The target is the CMP/dCMP-type deaminase domain of ComE operon protein 2 from Bacillus subtilis.

Target sequence: SWNQYFMAQSHLLALRSTCPRLSVGATIVRDKRMIAGGYNGSIAGGVHCADEGCLMIDDHCARTIHAEMNAILQCSKFGVPTDGAEIYVTHYPCIQCCKSIIQAGIKTVYYAEDYKTHPYAQELFEQA

Starting minibinder: MIKVKKYNPDKGFEEESDEEYEEIYNLLKANLRDYLTERIQEIFDSGGSVEDVFRLFRIDFYKLRNYSFLRNLLIEAFNEVLKEALARR

Structure prediction before any mutation:
Amino acid sequence: SWNQYFMAQSHLLALRSTCPRLSVGATIVRDKRMIAGGYNGSIAGGVHCADEGCLMIDDHCARTIHAEMNAILQCSKFGVPTDGAEIYVTHYPCIQCCKSIIQAGIKTVYYAEDYKTHPYAQELFEQA
Amino acid sequence: MIKVKKYNPDKGFEEESDEEYEEIYNLLKANLRDYLTERIQEIFDSGGSVEDVFRLFRIDFYKLRNYSFLRNLLIEAFNEVLKEALARR
């Protein structure tokens, strides 16, 4: 199915990630079209974790932007609405990405693996 | 209400049908070949060796360890792209 395609595409995007701890990929889809994609990485022109190591704060690398956020920001940069869209992400979103997904108006979240899945993130999606 | 759904990559391709499966396979293979071509060229342009290219493959192969379909596709695409890249050197 096309859900298989979009989830697979998110995993292919994750290959580009330089994060030594975890490679994450995400695709945003509306009306069966991929409108954005992203992987976790440093900001444009920034230092990669693979080159200088991770800057850890509370068990998370502060140096990188998460795949979900990069995908949402790509939509913002190019003027593409995210309201009503779906997101396919390789790993369950962290709390901050869950908030961003909710506020972006995304209505469906697909994920393949759990990684430090927080009960509060699950609660946020249920309340939304 | 936001729907949250866990999607099992290994089981997501169990419903293999004829033409839809083949179309998805071809699209993913094309994307993967483009990715590999770009990365291998970057390695060679920076003075890297074939050994560095195989290191890239091993890293990518590990990253896809929970996704059998994509691992098989990676093997196929890598073999093709590597042969093409070596022929151009």

All structures and binding outcomes described here come from computation, and none has been measured.

## Design 1

Q: How does the starting binder fare with Lys6Tyr, Phe13Ile, Asp60Phe and Asn79Ser?

A: It ranks far worse, so the start remains the incumbent. On the binder's strand, Tyr6 still rests against target Tyr111 and adds Ala112, but gives up lysine's salt bridge to target Asp114. Binder positions 13 and 60 keep their partners, and 79 has none. The lost charge pair may contribute, as may binder Tyr7 losing contacts next door.

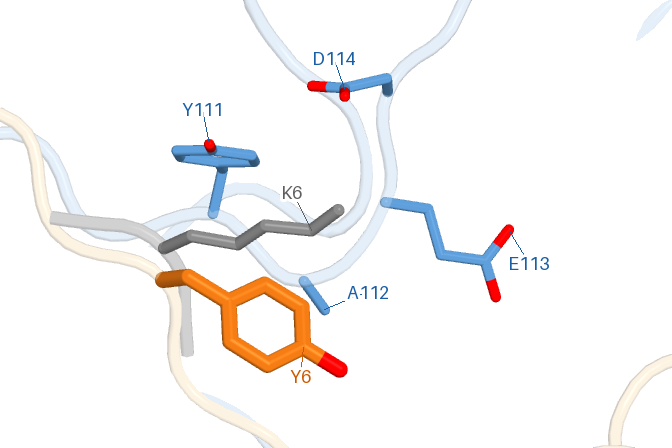
Lys6Tyr beside target Tyr111, Ala112 and Asp114, with the old side chain gray, the new one orange and target residues blue. These views use one predicted model apiece and draw its polar contacts as dashes; the text goes by what most predictions agree on, which may be fewer bonds.

## Design 2

Q: What do Leu32Ile, Glu38Tyr and Asp60Trp do in the binder's helices?

A: Computed binding is about level, and the incumbent stays. Binder Trp60 keeps contact with target Leu15 and adds a hydrogen bond to its backbone. However, binder Tyr38 loses glutamate's salt bridge to target Arg16, and Ile32 only grazes target Leu12. Gains and losses may cancel.

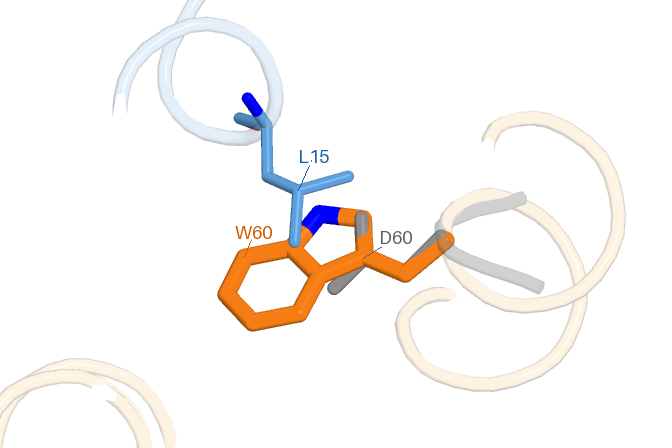
Asp60Trp next to target Leu15.

## Design 3

Q: How do Ile2Leu, Lys3Glu, Glu14Leu and Leu28Gln compare with the incumbent?

A: They are predicted to diminish binding and are dropped. Binder Leu2 keeps the same partners, and position 14 has no lasting contact. Binder Glu3 preserves the strand's backbone pairing but leaves target Thr108. Binder Gln28 trades contact with target Ala8 and Gln9 for Leu12 and a hydrogen bond to the Tyr5 backbone, perhaps a poor exchange for leucine's nonpolar packing.

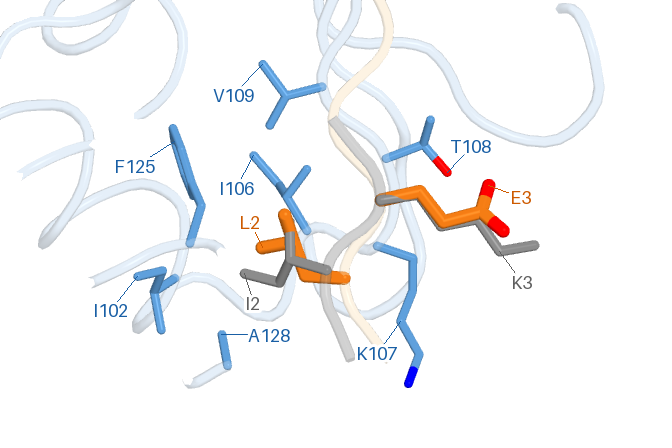
Ile2Leu and Lys3Glu near target Ile102, Lys107, Thr108, Val109 and Phe125.

## Design 4

Q: What follows from Ile2Met, Lys5Asp, Asp60Trp and Tyr67Asn?

A: This design is expected to be a weaker binder and is set aside. In a binder loop, Tyr67 lies against target Ala8 and His11, whereas the smaller asparagine hardly reaches His11. Losing that ring is a plausible cost. Binder Met2 leaves target Ile102 for Ile106 and Lys107, while binder positions 5 and 60 retain their contacts.

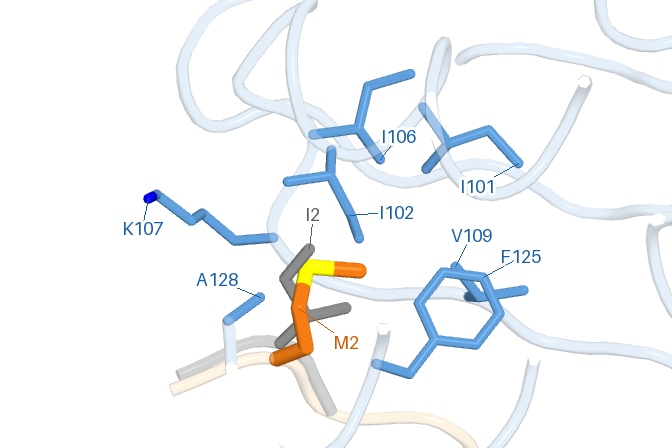
Ile2Met among target Ile102, Ile106, Lys107, Phe125 and Ala128.

## Design 5

Q: Which way do Ile2Val, Lys6Gln and Tyr7Gln move the prediction?

A: Computed binding goes up, making this the incumbent. Binder Val2 touches fewer residues than isoleucine but pairs its backbone with target Phe125. Binder Gln6 replaces the salt bridge to target Asp114 with a hydrogen bond to the Ala112 backbone. Binder Gln7 loses a hydrogen bond to target Gln4 but gains contact with Tyr110. The strand may sit better overall, though no single change can take the credit.

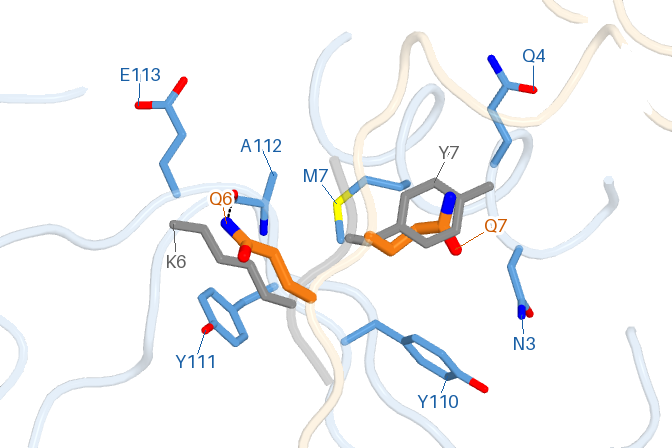
Tyr7Gln and Lys6Gln with target Gln4, Met7, Tyr110, Tyr111 and Ala112.

## Design 6

Q: What happens on adding Met1Gly, Phe13Ile, Leu28Thr and Val53Pro?

A: The design ranks slightly better, and all four changes carry forward. In the binder's first helix, Thr28 exchanges leucine's packing against target Tyr5, Ala8 and Gln9 for a hydrogen bond to Gln9, a suitable partner for a hydroxyl. Binder Gly1 keeps its backbone bond, Ile13 mostly withdraws from target Gln4, and Pro53 has no steady partner. These contacts do not clearly explain the small gain.

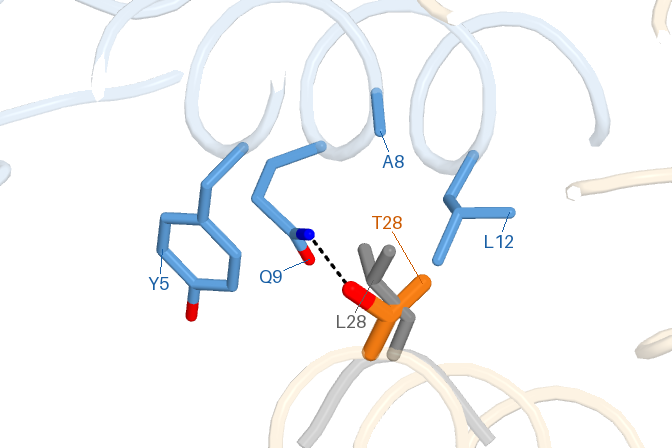
Leu28Thr facing target Tyr5, Ala8, Gln9 and Leu12.

## Design 7

Q: How does the incumbent respond to Asn31Thr, Asp60Phe, Ser68Lys and Leu73Ile?

A: The set is predicted to boost binding slightly and is adopted. Binder Thr31 keeps the hydrogen bond to target Gln9 and adds packing against Gln9 and Leu12, consistent with having both a hydroxyl and a methyl group. Binder Phe60 may offer target Leu15 a more compatible, nonpolar neighbor. Binder positions 68 and 73 make no lasting target contact.

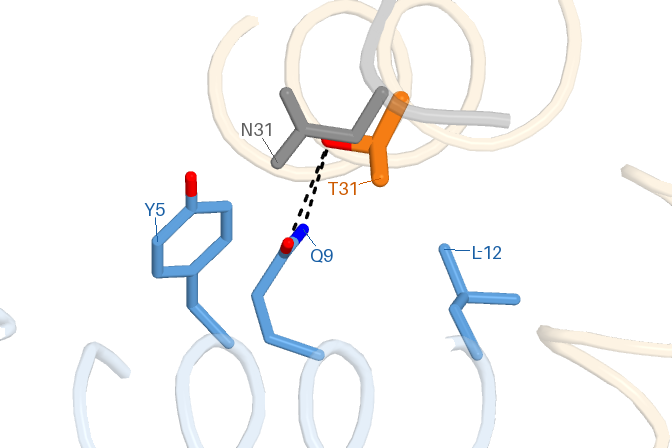
Asn31Thr beside target Tyr5, Gln9 and Leu12.

## Design 8

Q: What is the effect of Gly1Trp, Lys5Trp, Asn8Trp and Phe60Glu?

A: Computed binding goes down sharply, and the incumbent stands. The binder's new tryptophans keep the existing target partners, Ala128, Tyr110 and Ala112, with an added hydrogen bond to the Ala112 backbone. Binder Glu60 puts a charge beside nonpolar target Leu15. That mismatch and the extra bulk may both cost something, but the contacts hardly account for so large a fall.

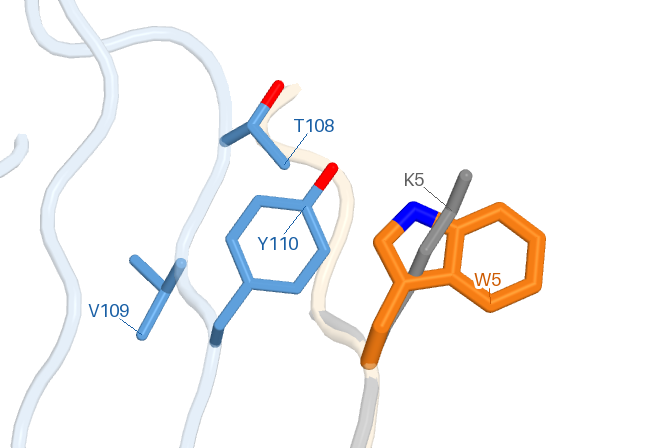
Lys5Trp alongside target Thr108, Val109 and Tyr110.

## Design 9

Q: Where do Lys5Val, Pro9Ser, Thr28Val and Leu32Lys leave the binder?

A: They are computed to be highly unfavorable and are discarded. The binder cannot be placed reliably on the target, so its new contacts are unknown. In the incumbent, binder Leu32 meets target Leu12, and binder Pro9 lies against target Met7 and His11. Putting charged or polar groups at these packing sites could be disruptive, but that is conjecture.

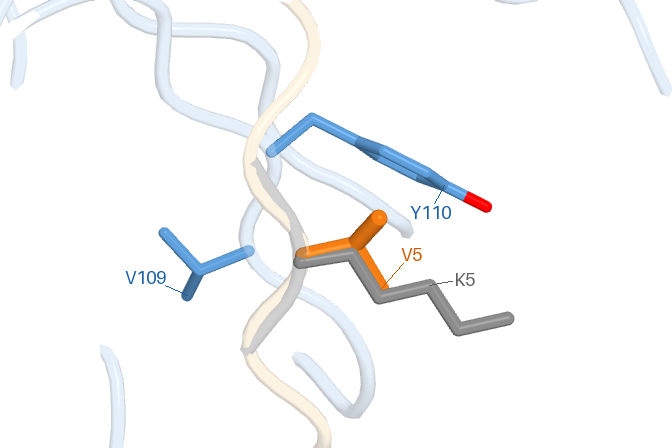
Lys5Val with target Val109 and Tyr110.

## Design 10

Q: What comes of Val2Ile and Gln7Tyr, which restore starting residues, together with Thr31Asp?

A: The ranking hardly moves, so nothing is adopted. Binder Ile2 regains target Ile102 and Ala128 but loses the backbone bond to Phe125. Binder Tyr7 adds hydrogen bonds to target Ser1 and Gln4 while leaving Tyr110. Binder Asp31 swaps its packing for an extra hydrogen bond to target Tyr5. These trades appear to balance.

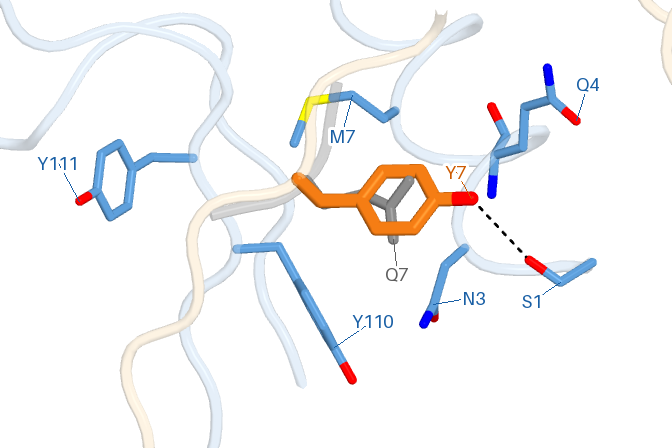
Gln7Tyr near target Ser1, Asn3, Gln4, Met7 and Tyr110.

## Design 11

Q: How does a design with Lys5Trp, Ile13Tyr and Thr28Ser rank?

A: It ranks worse, leaving the incumbent in place. Binder Tyr13 gains a hydrogen bond to the backbone of target Gln4, and binder Ser28, like threonine, only skims the target. Binder Trp5 finds no new partner. As in design 8, binder Lys3 and Val4 lose target Thr108 and Tyr92 respectively, suggesting that tryptophan at position 5 disturbs the strand.

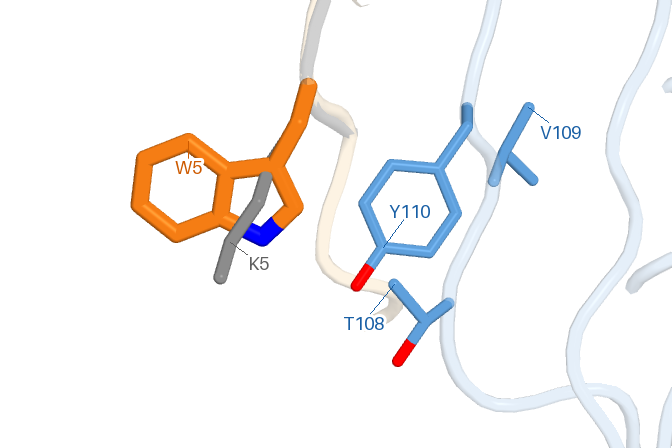
Lys5Trp across from target Thr108, Val109 and Tyr110.

## Design 12

Q: What if Val2Ile and Gln7Tyr come with Thr28Leu and Lys63Leu?

A: A much weaker binder is expected, and the changes are dropped. From the binder's second helix, Lys63 hydrogen-bonds to target Ser23 and the Ser17 backbone. Leucine cannot form these bonds and keeps only the contact with target Leu15. Binder Leu28 settles against target Tyr5 and Ala8. Since the first two changes are tolerated in design 10 and Leu28 is present in design 5, losing lysine is the likeliest cause.

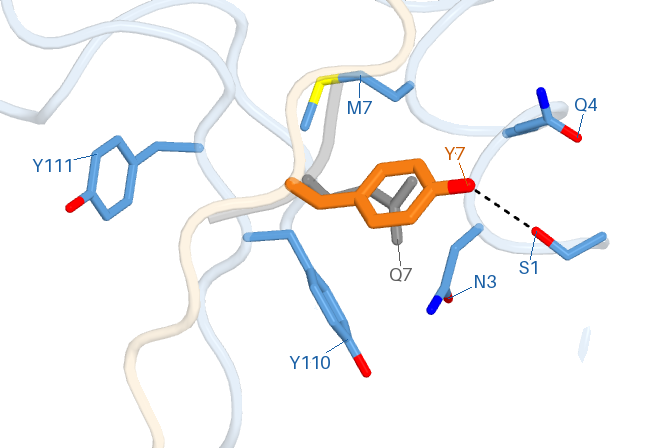
Gln7Tyr with target Ser1, Asn3, Gln4 and Tyr111.

## Design 13

Q: What is predicted for Val4Phe, Gln6Met and Lys63Asn?

A: Computed binding goes down, so the incumbent holds. Binder Phe4 reaches further, adding target Pro93 and Val109. However, binder Met6 loses the hydrogen bond to target Ala112, and binder Asn63 loses those to target Ser17 and Ser23. Asparagine is polar but probably too short to replace lysine here.

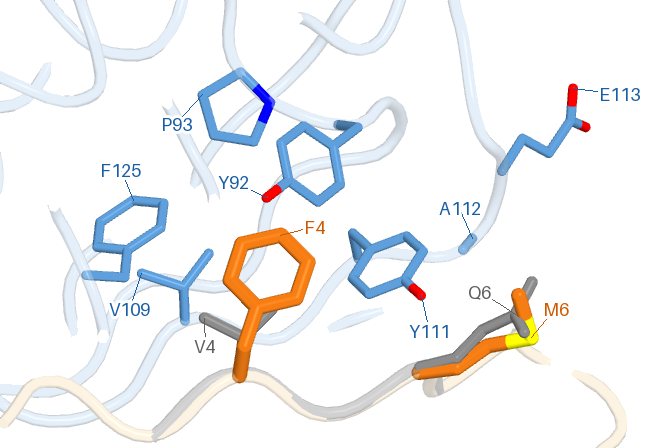
Val4Phe and Gln6Met beside target Tyr92, Pro93, Tyr111 and Ala112.

## Design 14

Q: How do Gly1Phe, Lys3Ile, Leu27Thr and Phe69Tyr fare?

A: They are predicted to diminish binding greatly and are not kept. The binder shifts: its Val2 takes over position 3's backbone pairing with target Lys107 and Val109, while its Phe1 and Ile3 occupy the nonpolar surface around target Phe125. The new hydrophobic side chains may pull the strand out of register. Binder Thr27 also loses target Trp2, while binder Tyr69 rests against target Gln4.

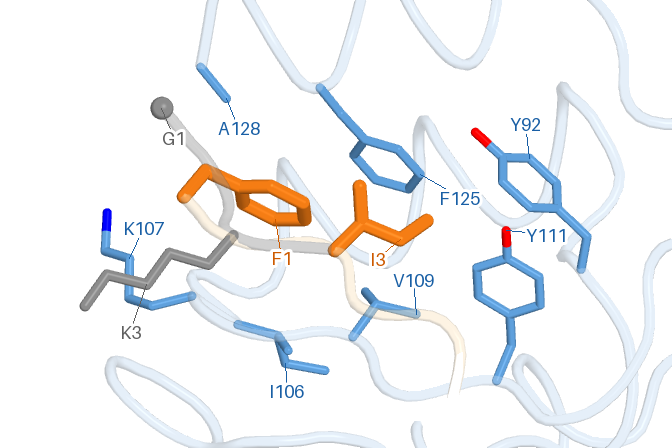
Gly1Phe and Lys3Ile among target Tyr92, Val109, Tyr111 and Phe125.

## Design 15

Q: What results from Glu16Met, Asp34Glu and Asn66Tyr?

A: The combination is computed to be slightly favorable and becomes the incumbent. In a binder loop, Met16 gives up glutamate's hydrogen bond to target Ser1 and lies against target Gln4 instead. Binder Gln7 and Pro9 gain contact with target Gln4 and Ala8 respectively. Binder positions 34 and 66 have no steady partners, so closer packing along this target helix may explain the gain.

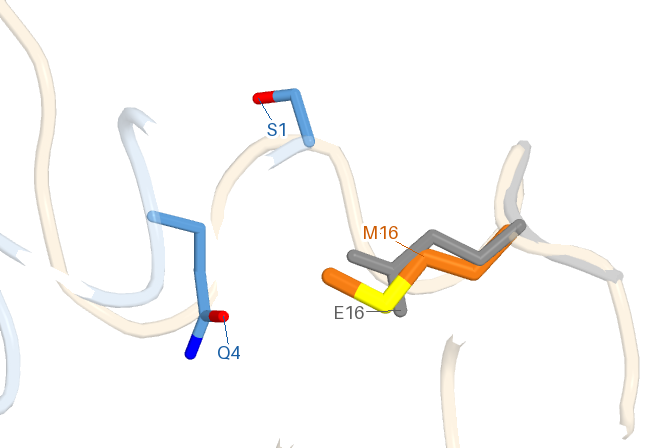
Glu16Met near target Ser1 and Gln4.

## Design 16

Q: How does the prediction respond to Val2Ile, Asn8Leu and Phe60Tyr?

A: Predicted binding is essentially unchanged, and the incumbent stays. Binder Ile2 adds target Ile102 and Ala128 while keeping the backbone bond to Phe125. Binder Leu8 and Tyr60 retain target Ala112 and Leu15 respectively. Losses elsewhere, including binder Met16's contact with target Gln4, may offset the extra packing.

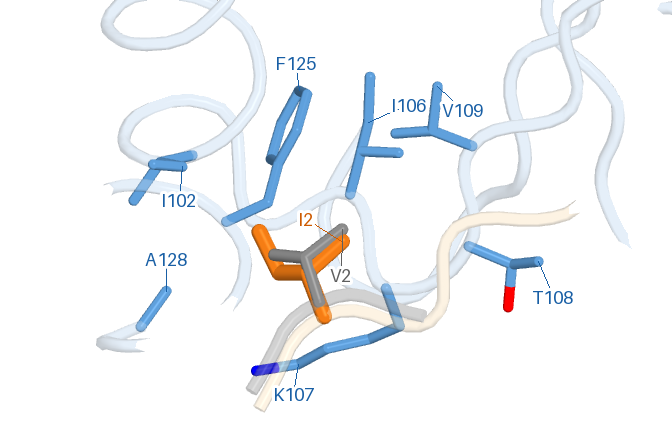
Val2Ile beside target Ile102, Phe125 and Ala128.

## The final design

Design 15 is the best overall and ranks far better than the start. It combines the changes from designs 5, 6, 7 and 15, and its interface is predicted with confidence.

Final sequence: GVKVKQQNPDKGIEEMSDEEYEEIYNLTKATLREYLTERIQEIFDSGGSVEDPFRLFRIFFYKLRYYKFLRNILIEAFNEVLKEALARR

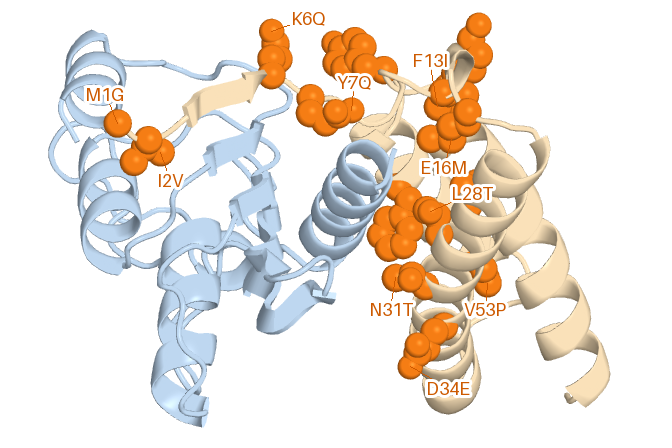
The whole final complex, with the target pale blue, the binder pale orange and side chains that differ from the start as orange spheres.

## What this target wants

The predictions favor a binder strand whose positions 3, 5 and 7 pair through the backbone with target Lys107, Val109 and Tyr111. Valine or isoleucine at binder position 2 and valine at 4 cover the surface around target Phe125. Lysines remain at binder positions 3 and 5, glutamine at 6 supplies a hydrogen bond, and either glutamine or tyrosine appears acceptable at 7.

Against the target's helices, the favored surface is largely nonpolar. Binder Leu27 meets target Trp2 and Tyr5, binder Leu32 meets target Leu12, and binder Tyr35, Phe60 and Leu64 surround target Leu15. Binder Pro9, Tyr67 and Leu70 gather around target His11. Polar anchors come from binder Thr31, bonding to target Gln9, and the long Lys63, reaching target Ser17 and Ser23.

The predictions argue against replacing binder Lys63, shrinking Tyr67, charging position 32, putting tryptophan at 5, or combining large hydrophobic residues at 1 and 3. Each of these lessons is an inference, because every change is tested alongside others.